# Designing a minibinder for a Caulobacter DUF1579 protein

The target is a DUF1579 domain-containing protein from an unclassified Caulobacter.

Target sequence: MFMLALFLASAALLADPAPSPWTYFEGAWSCEGAFLPSNRPLASDIAFRVDPRSGALVKDHLDRPPGRYAATETWAQAPDGKTYRAGIASNGGMRWYRSEGWIGDQWVWTRLRDAAEPEEAFAFIRQDPATMVVEWRISRNGAPMVVGDRLTCRKA

Starting binder sequence: MAKELVKKLRELGLSPELIIEILEIVDDLRRNPGAPSYEEKAEVALEALEEELAKGTKDEEEIIEKVYEKAYEEVQRIARRRRRKALLQ

Computed backbone of the complex, before any changes:
Amino acid sequence: MFMLALFLASAALLADPAPSPWTYFEGAWSCEGAFLPSNRPLASDIAFRVDPRSGALVKDHLDRPPGRYAATETWAQAPDGKTYRAGIASNGGMRWYRSEGWIGDQWVWTRLRDAAEPEEAFAFIRQDPATMVVEWRISRNGAPMVVGDRLTCRKA
Amino acid sequence: MAKELVKKLRELGLSPELIIEILEIVDDLRRNPGAPSYEEKAEVALEALEEELAKGTKDEEEIIEKVYEKAYEEVQRIARRRRRKALLQ
Repeated sequence: MFMLALFLASAALLADPAPSPWTYFEGAWSCEGAFLPSNRPLASDIAFRVDPRSGALVKDHLDRPPGRYAATETWAQAPDGKTYRAGIASNGGMRWYRSEGWIGDQWVWTRLRDAAEPEEAFAFIRQDPATMVVEWRISRNGAPMVVGDRLTCRKA
Repeated sequence: MAKELVKKLRELGLSPELIIEILEIVDDLRRNPGAPSYEEKAEVALEALEEELAKGTKDEEEIIEKVYEKAYEEVQRIARRRRRKALLQ
């Protein structure tokens, strides 16, 4: 008992590292939903992988036709150890976001923006281990943010 | 700027549903920051719409698909051209 218990404790300490903030996201997701308020259909493929060089999470977003949006994103823990930063590259430009990470079942990216640019956020809302809802939230004409599109994503 | 775009869309006689969908396309083009400006993106979408209407296309789903495709391509073309010009200066 003692020798076996000590061995098992040692093996557990050498096993997989503690879960990262990225664990839920990692892998490929097939997403379907709509633009709002029209309900015009939208479908996307989203893939996440951890970059072993930096430890950052790399996200690739590709709308399936007829959708045209494509982006590459990098998600990283900020130097303060408490918050997160993301950059989204699309059409040769960058958008920058901040998050507090998981608060309950939601991870919200809020855009870091100049005052002249409209408010924007992305909310990732986990439903179960293989299903999440993704909302793109936007301000239209200075109004409080509404959901501009919503996807339900299933892990492949 | 959104008010001016809505006014122009109403003057074209579009259904309220089609107007909403064109505005959603312009919103989606904002995911491509940098050049062209938001105003230019709205103008690109409007031009694509006017071209499609001039062809006589009646099906609103087809209009939306064609406008989306054309506007996205044109926004990306303008952005690539401006990046290339900046690199050659």

All structures and binding outcomes described here are computed predictions, and none has been measured in an experiment.

## Arg31→Trp

What happens when Arg31, in the binder's second helix, becomes tryptophan?

The variant ranks lower than the starting design, which remains the current lead. Arg31 lies against the target's Tyr69, Arg95 and Trp136, forms a salt bridge with target Asp149, and hydrogen bonds through its backbone to target Ser90 and Arg95. With tryptophan, the binder cannot be placed reliably. A rigid, neutral ring cannot replace the charge pairing, which may explain the loss.

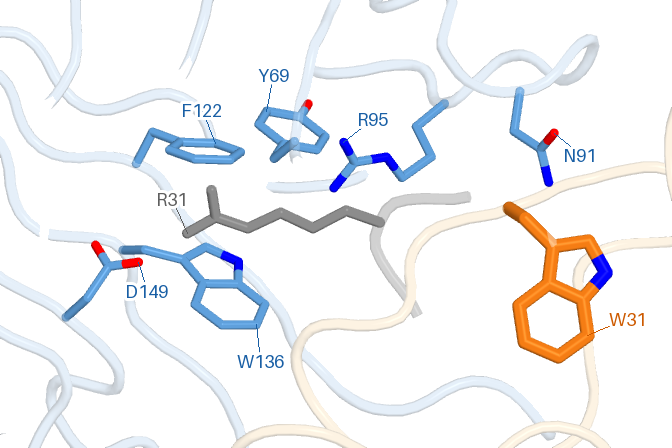
Arg31→Trp overlaid on the earlier pose, with the old side chain gray, the new one orange, and target residues, including Tyr69, Trp136 and Asp149, blue. Each close-up shows one of several predicted models, with close polar atoms joined by dashes; some don't hold up in repeat predictions, and the text doesn't count them.

## Glu69→Phe

How does phenylalanine fare in place of Glu69, in the binder's fourth helix?

This change is expected to reduce affinity and is dropped. Glu69 only grazes target Arg68, whereas phenylalanine rests against it. Binder Asp27 also gains contact with target Trp136, while binder Tyr68 loses target Pro66. Possibly a negative charge near the arginine is worth more than the added packing.

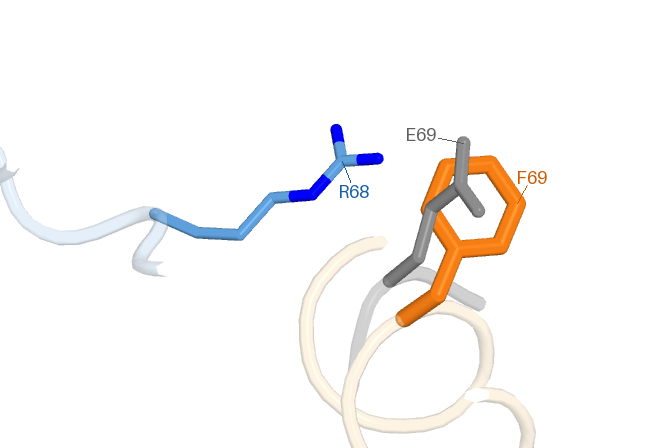
Glu69→Phe beside target Arg68.

## Lys41→Leu

Does it matter if Lys41, in the binder's third helix, becomes leucine?

Predicted affinity is about the same, so the lysine stays. Neither side chain keeps a steady contact with the target. Some contacts shift elsewhere: for example, binder Arg30 leaves target Pro118 and gains a hydrogen bond from its backbone to target Arg95. These shifts bring no net advantage.

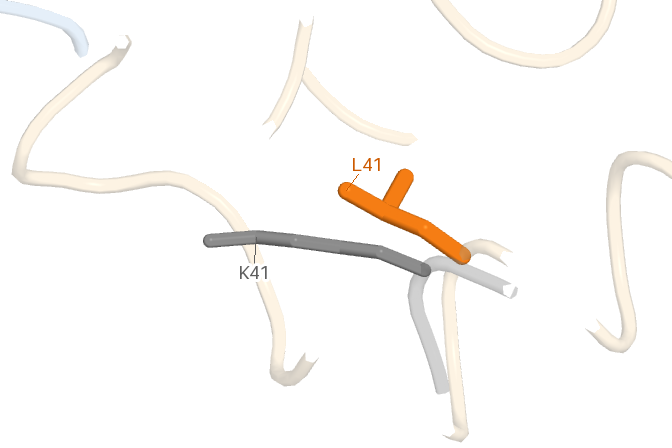
Lys41→Leu, with no target residue near enough to be drawn.

## Asn32→Gln

What comes of lengthening Asn32, in the loop after the binder's second helix, to glutamine?

The longer amide is expected to hurt, and the current lead stands. Both residues sit against target Asn91. Elsewhere, binder Asp27 picks up target Trp136, and binder Tyr72 loses touch with target Tyr69. The extra length may fit this spot less well, though the contacts give no clear cause.

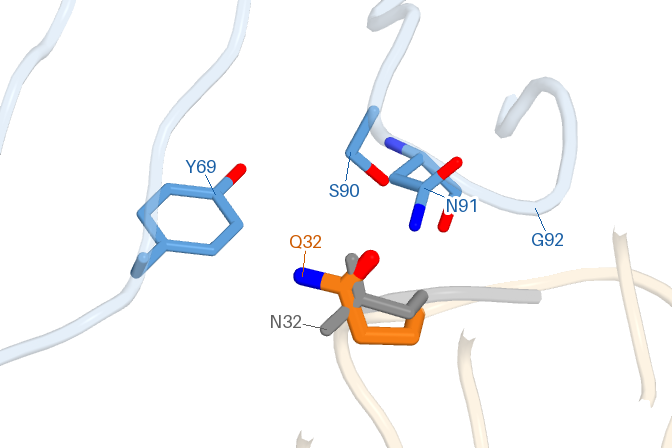
Asn32→Gln near target Tyr69, Ser90, Asn91 and Gly92.

## Glu24→Ala

What if Glu24, in the binder's second helix, is trimmed to alanine?

The design ranks far lower, and glutamate is retained. Glu24 nestles against Ser38 in a target loop, hydrogen bonding to both its side chain and its backbone. Alanine's methyl group can make neither bond, and the variant has no dependable predicted position on the target. This suggests that the carboxylate anchors the helix to that loop.

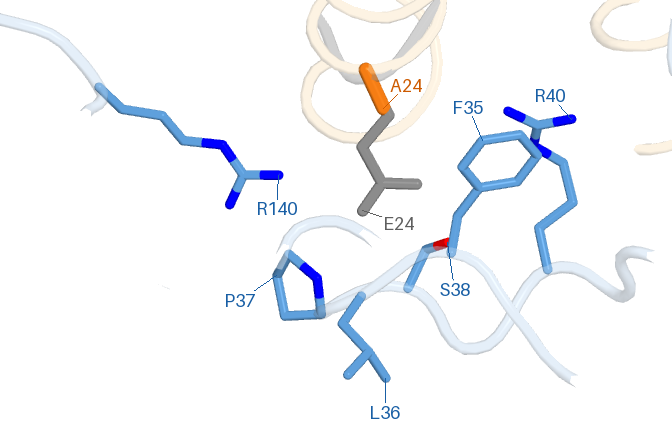
Glu24→Ala overlaid on the earlier pose, near target Phe35, Leu36, Pro37 and Ser38.

## Asp28→Phe

How does the binder respond when Asp28, one helical turn along, becomes phenylalanine?

Affinity is expected to fall sharply, so the change is discarded. Asp28 touches target Phe35 and lies close to the like charges of target Asp63 and Asp149. Phenylalanine would remove that repulsion and offer an aromatic partner, yet no convincing complex emerges. The ring may simply be too large for the space.

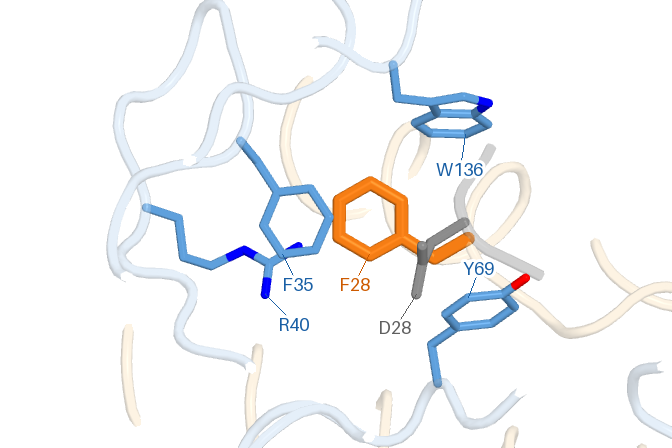
Asp28→Phe overlaid on the earlier pose, among target Phe35, Arg40, Tyr69 and Trp136.

## Arg31→Lys

What does exchanging the binder's Arg31 for lysine do?

It is expected to enhance affinity, and this variant becomes the current lead. Lysine keeps the salt bridge to target Asp149, the packing against target Tyr69 and Trp136, and the backbone hydrogen bonds to target Ser90 and Arg95, although it no longer packs against Arg95. Binder Arg30 gains target Ile138, while binder Tyr72 loses target Tyr69. A slimmer cation plausibly fits better beside the aromatic rings while still reaching the aspartate.

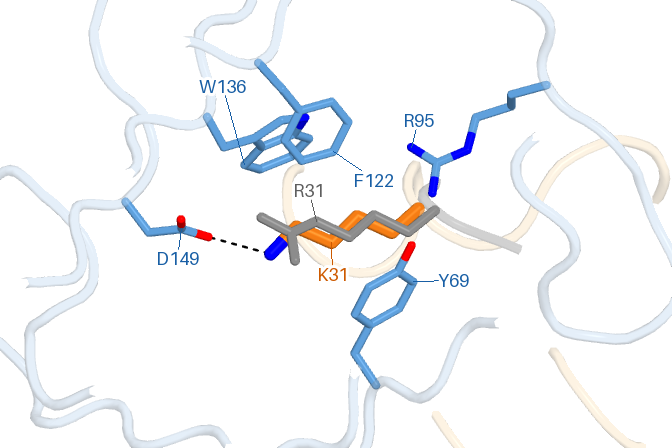
Arg31→Lys among target Tyr69, Arg95, Phe122, Trp136 and Asp149.

## Glu65→Asp

What is the effect of shortening Glu65, in the binder's fourth helix, to aspartate?

The variant ranks higher, so Asp65 joins Lys31 in the current lead. Neither acid holds a lasting contact with the target, and no contact is gained or lost elsewhere. The contacts leave this improvement unexplained.

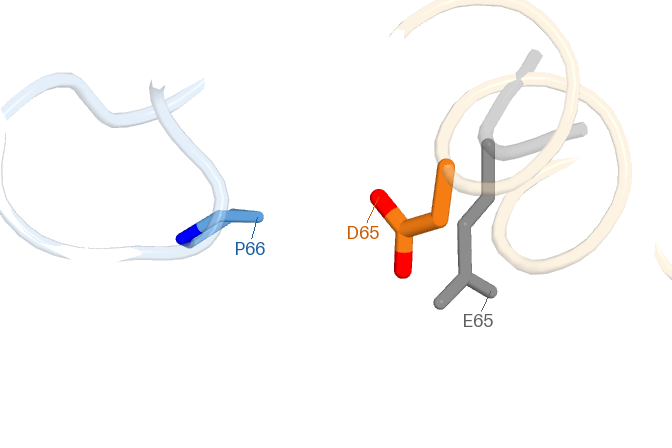
Glu65→Asp near target Pro66.

## Lys31→Trp

How does tryptophan compare with the lysine now at binder position 31?

It is expected to hurt badly, and Lys31 stays. Tryptophan merely brushes target Asn91, giving up the salt bridge, aromatic packing and backbone hydrogen bonds of the lysine. The losses spread: binder Arg30 and Tyr68 lose hydrogen bonds to the backbones of target Ser139 and Arg68, respectively, and binder Asn32 leaves target Asn91. A new bond from binder Arg83 to the backbone of target Gly92 evidently does not compensate. As in the first step, the site seems to need a flexible, positive side chain.

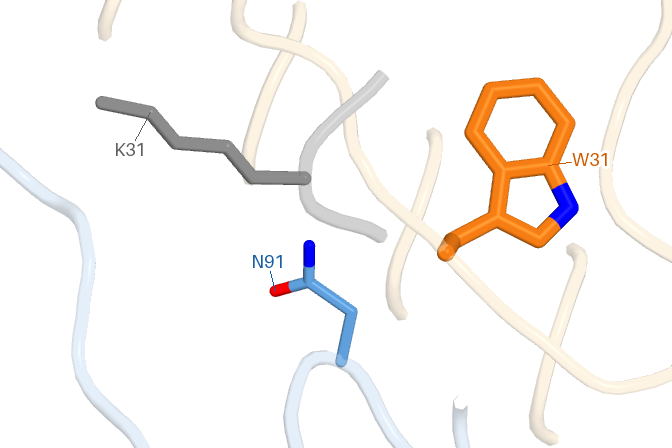
Lys31→Trp near target Asn91, with the old binder overlaid on the new pose.

## Asn32→Leu

What happens when leucine takes the place of Asn32 in the binder's loop?

This change is expected to help and is carried forward with Lys31 and Asp65. Leucine lies against target Asn91, as asparagine does, and the neighboring binder Pro33 gains contact with target Ser90. Leucine branches at the same point as asparagine but is nonpolar, so it may seat the loop more snugly without the extra reach of glutamine.

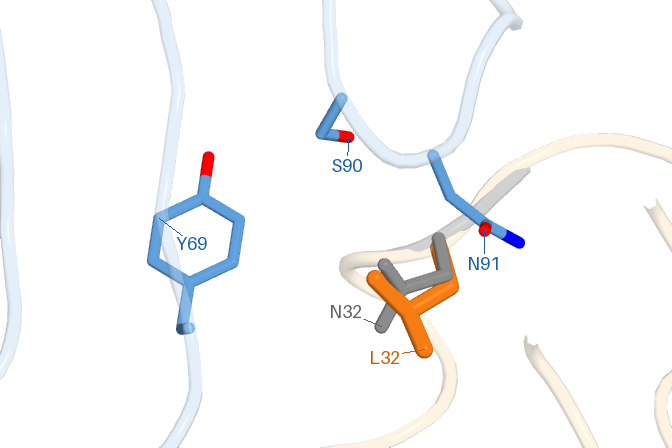
Asn32→Leu beside target Tyr69, Ser90 and Asn91.

## Tyr72→Arg

Where does the design rank with arginine replacing Tyr72 in the binder's fourth helix?

It ranks far below the current lead and is set aside. Tyr72 rests on target Arg68 and Tyr69. Arginine still touches Arg68 and adds a hydrogen bond to its backbone, but loses Tyr69. Target Arg68 also loses its packing with binder Tyr68 and its salt bridge with binder Glu73, while binder Glu21 gains target Arg40. Placing a positive charge beside the target's Arg68 probably unsettles the aromatic and acidic groups that hold it.

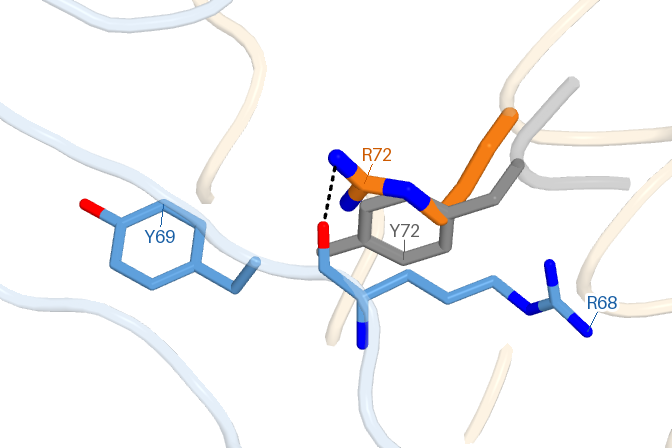
Tyr72→Arg beside target Arg68 and Tyr69.

## Glu21→Ala

What follows from cutting Glu21, in the binder's second helix, back to alanine?

The ranking hardly moves, and the current lead keeps its glutamate. In that design Glu21 only skims target Ser38 and Arg40, and alanine retains a faint contact with Arg40. Unlike binder Glu24, it makes no hydrogen bond to the target, which likely explains why it is dispensable.

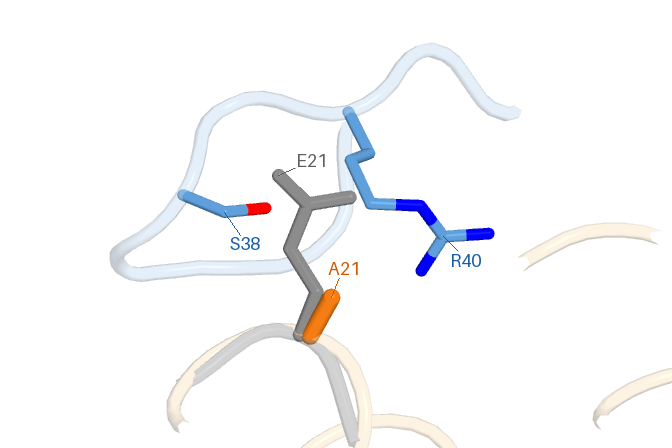
Glu21→Ala near target Ser38 and Arg40.

## Lys31→Phe

How does phenylalanine do as a replacement for the binder's Lys31?

A large drop in affinity is predicted, so lysine is kept. The variant finds no well-defined placement on the target. In principle phenylalanine could pack with target Tyr69 and Trp136, but it has no charge to offer target Asp149. Together with the tryptophan results, this suggests that an aromatic ring cannot substitute for a flexible chain ending in a positive charge.

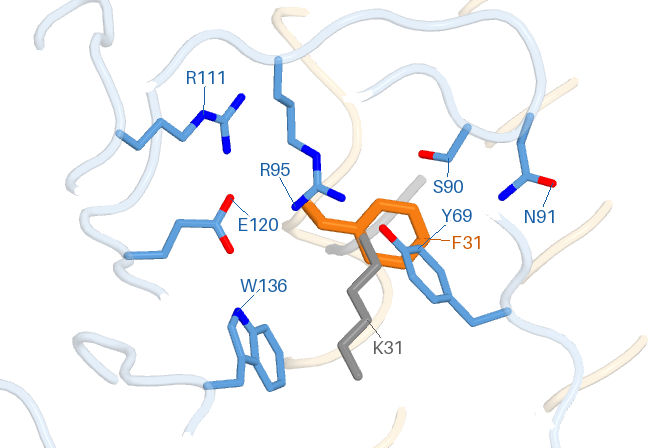
Lys31→Phe with nearby target residues, including Tyr69, Arg95 and Trp136.

## Asp27→Leu

What if Asp27, in the binder's second helix, becomes leucine?

Leucine is expected to reduce affinity greatly and is not adopted. Asp27 leans on target Ile138 and forms a salt bridge with target Arg140. Although leucine might suit the isoleucine, the variant's binding arrangement is too uncertain to interpret. Loss of the charge pair is the likeliest cause.

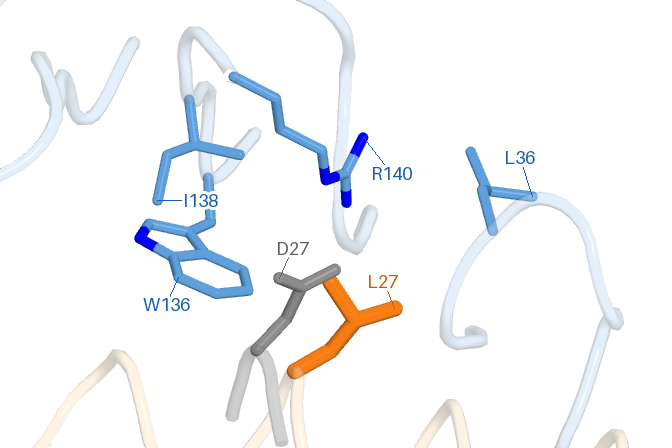
Asp27→Leu among target Leu36, Trp136, Ile138 and Arg140.

## Ala2→Leu

Does enlarging Ala2, in the binder's first helix, to leucine make a difference?

It is expected neither to help nor to hurt, so alanine remains. Leucine turns a glancing contact with target Asn141 into closer packing. A nonpolar group against this polar loop residue apparently adds little.

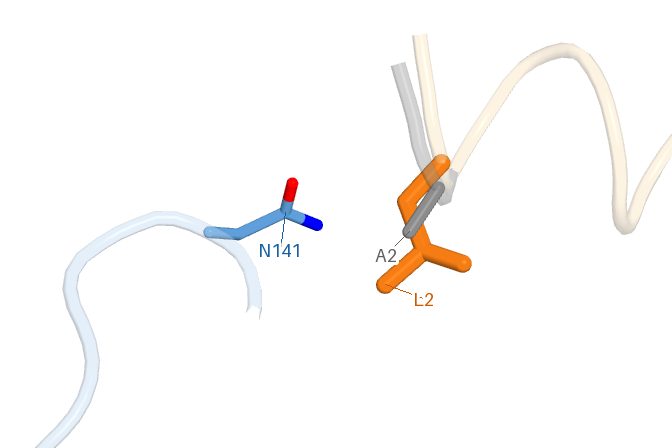
Ala2→Leu beside target Asn141.

## Leu32→Phe

What results from swapping the binder's Leu32 for phenylalanine?

The variant ranks lower, leaving leucine in place. The ring keeps contact with target Asn91 and also reaches target Tyr69, but binder Pro33 loses target Ser90. The added bulk may shift the loop at a cost that outweighs the new contact.

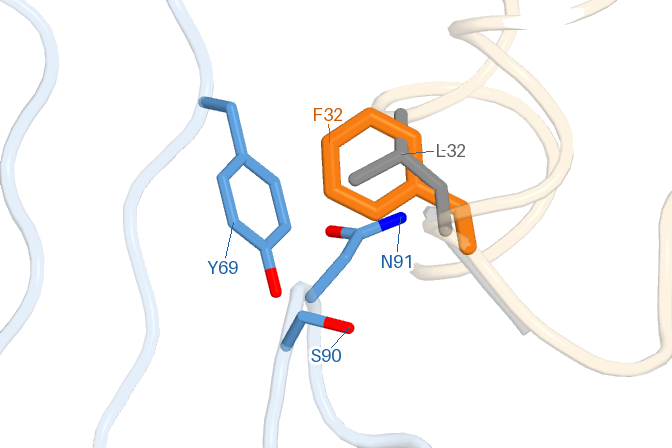
Leu32→Phe beside target Tyr69, Ser90 and Asn91.

## Arg31→Lys/Asn32→Leu/Glu65→Asp

The best design overall carries Arg31→Lys/Asn32→Leu/Glu65→Asp. It ranks far higher than the starting design, and its interface is predicted with confidence.

Final binder sequence: MAKELVKKLRELGLSPELIIEILEIVDDLRKLPGAPSYEEKAEVALEALEEELAKGTKDEEEIIDKVYEKAYEEVQRIARRRRRKALLQ

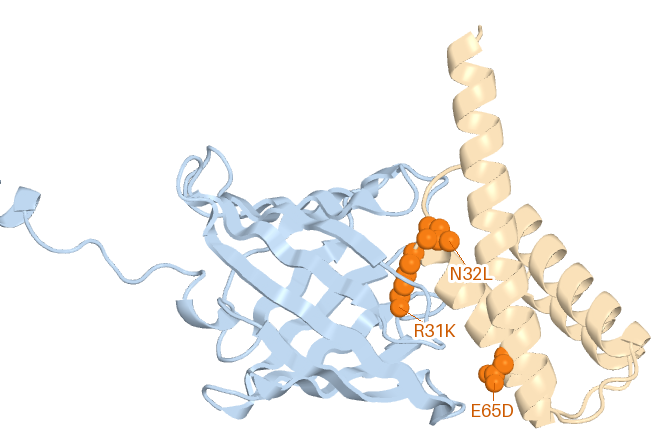
The whole final complex, with the target pale blue, the binder pale orange, and side chains that differ from the start as orange spheres.

## What this target wants from a binder

The predictions favor specific charged side chains along the binder's second helix. Glu24 hydrogen bonds to target Ser38, Asp27 pairs with target Arg140, and Lys31 lies against target Tyr69 and Trp136 while pairing with target Asp149. At position 31, lysine is preferred to arginine. Asp28 is much preferred to phenylalanine despite the negative charge nearby.

In the binder's loop, they favor a medium-sized nonpolar residue, Leu32, against target Asn91, with Pro33 resting on target Ser90 and Gly93 through Arg95. On the fourth helix, aromatic Tyr68 and Tyr72 and acidic Glu69 and Glu73 gather around target Arg68. Binder Asp65 is also favored, for reasons the contacts do not reveal.

The changes tried at binder positions 2, 21 and 41 make little predicted difference. The predictions argue against aromatic rings at binder positions 28, 31, 32 and 69, glutamine at 32, arginine at 72, and nonpolar replacements for the carboxylates at 24 and 27.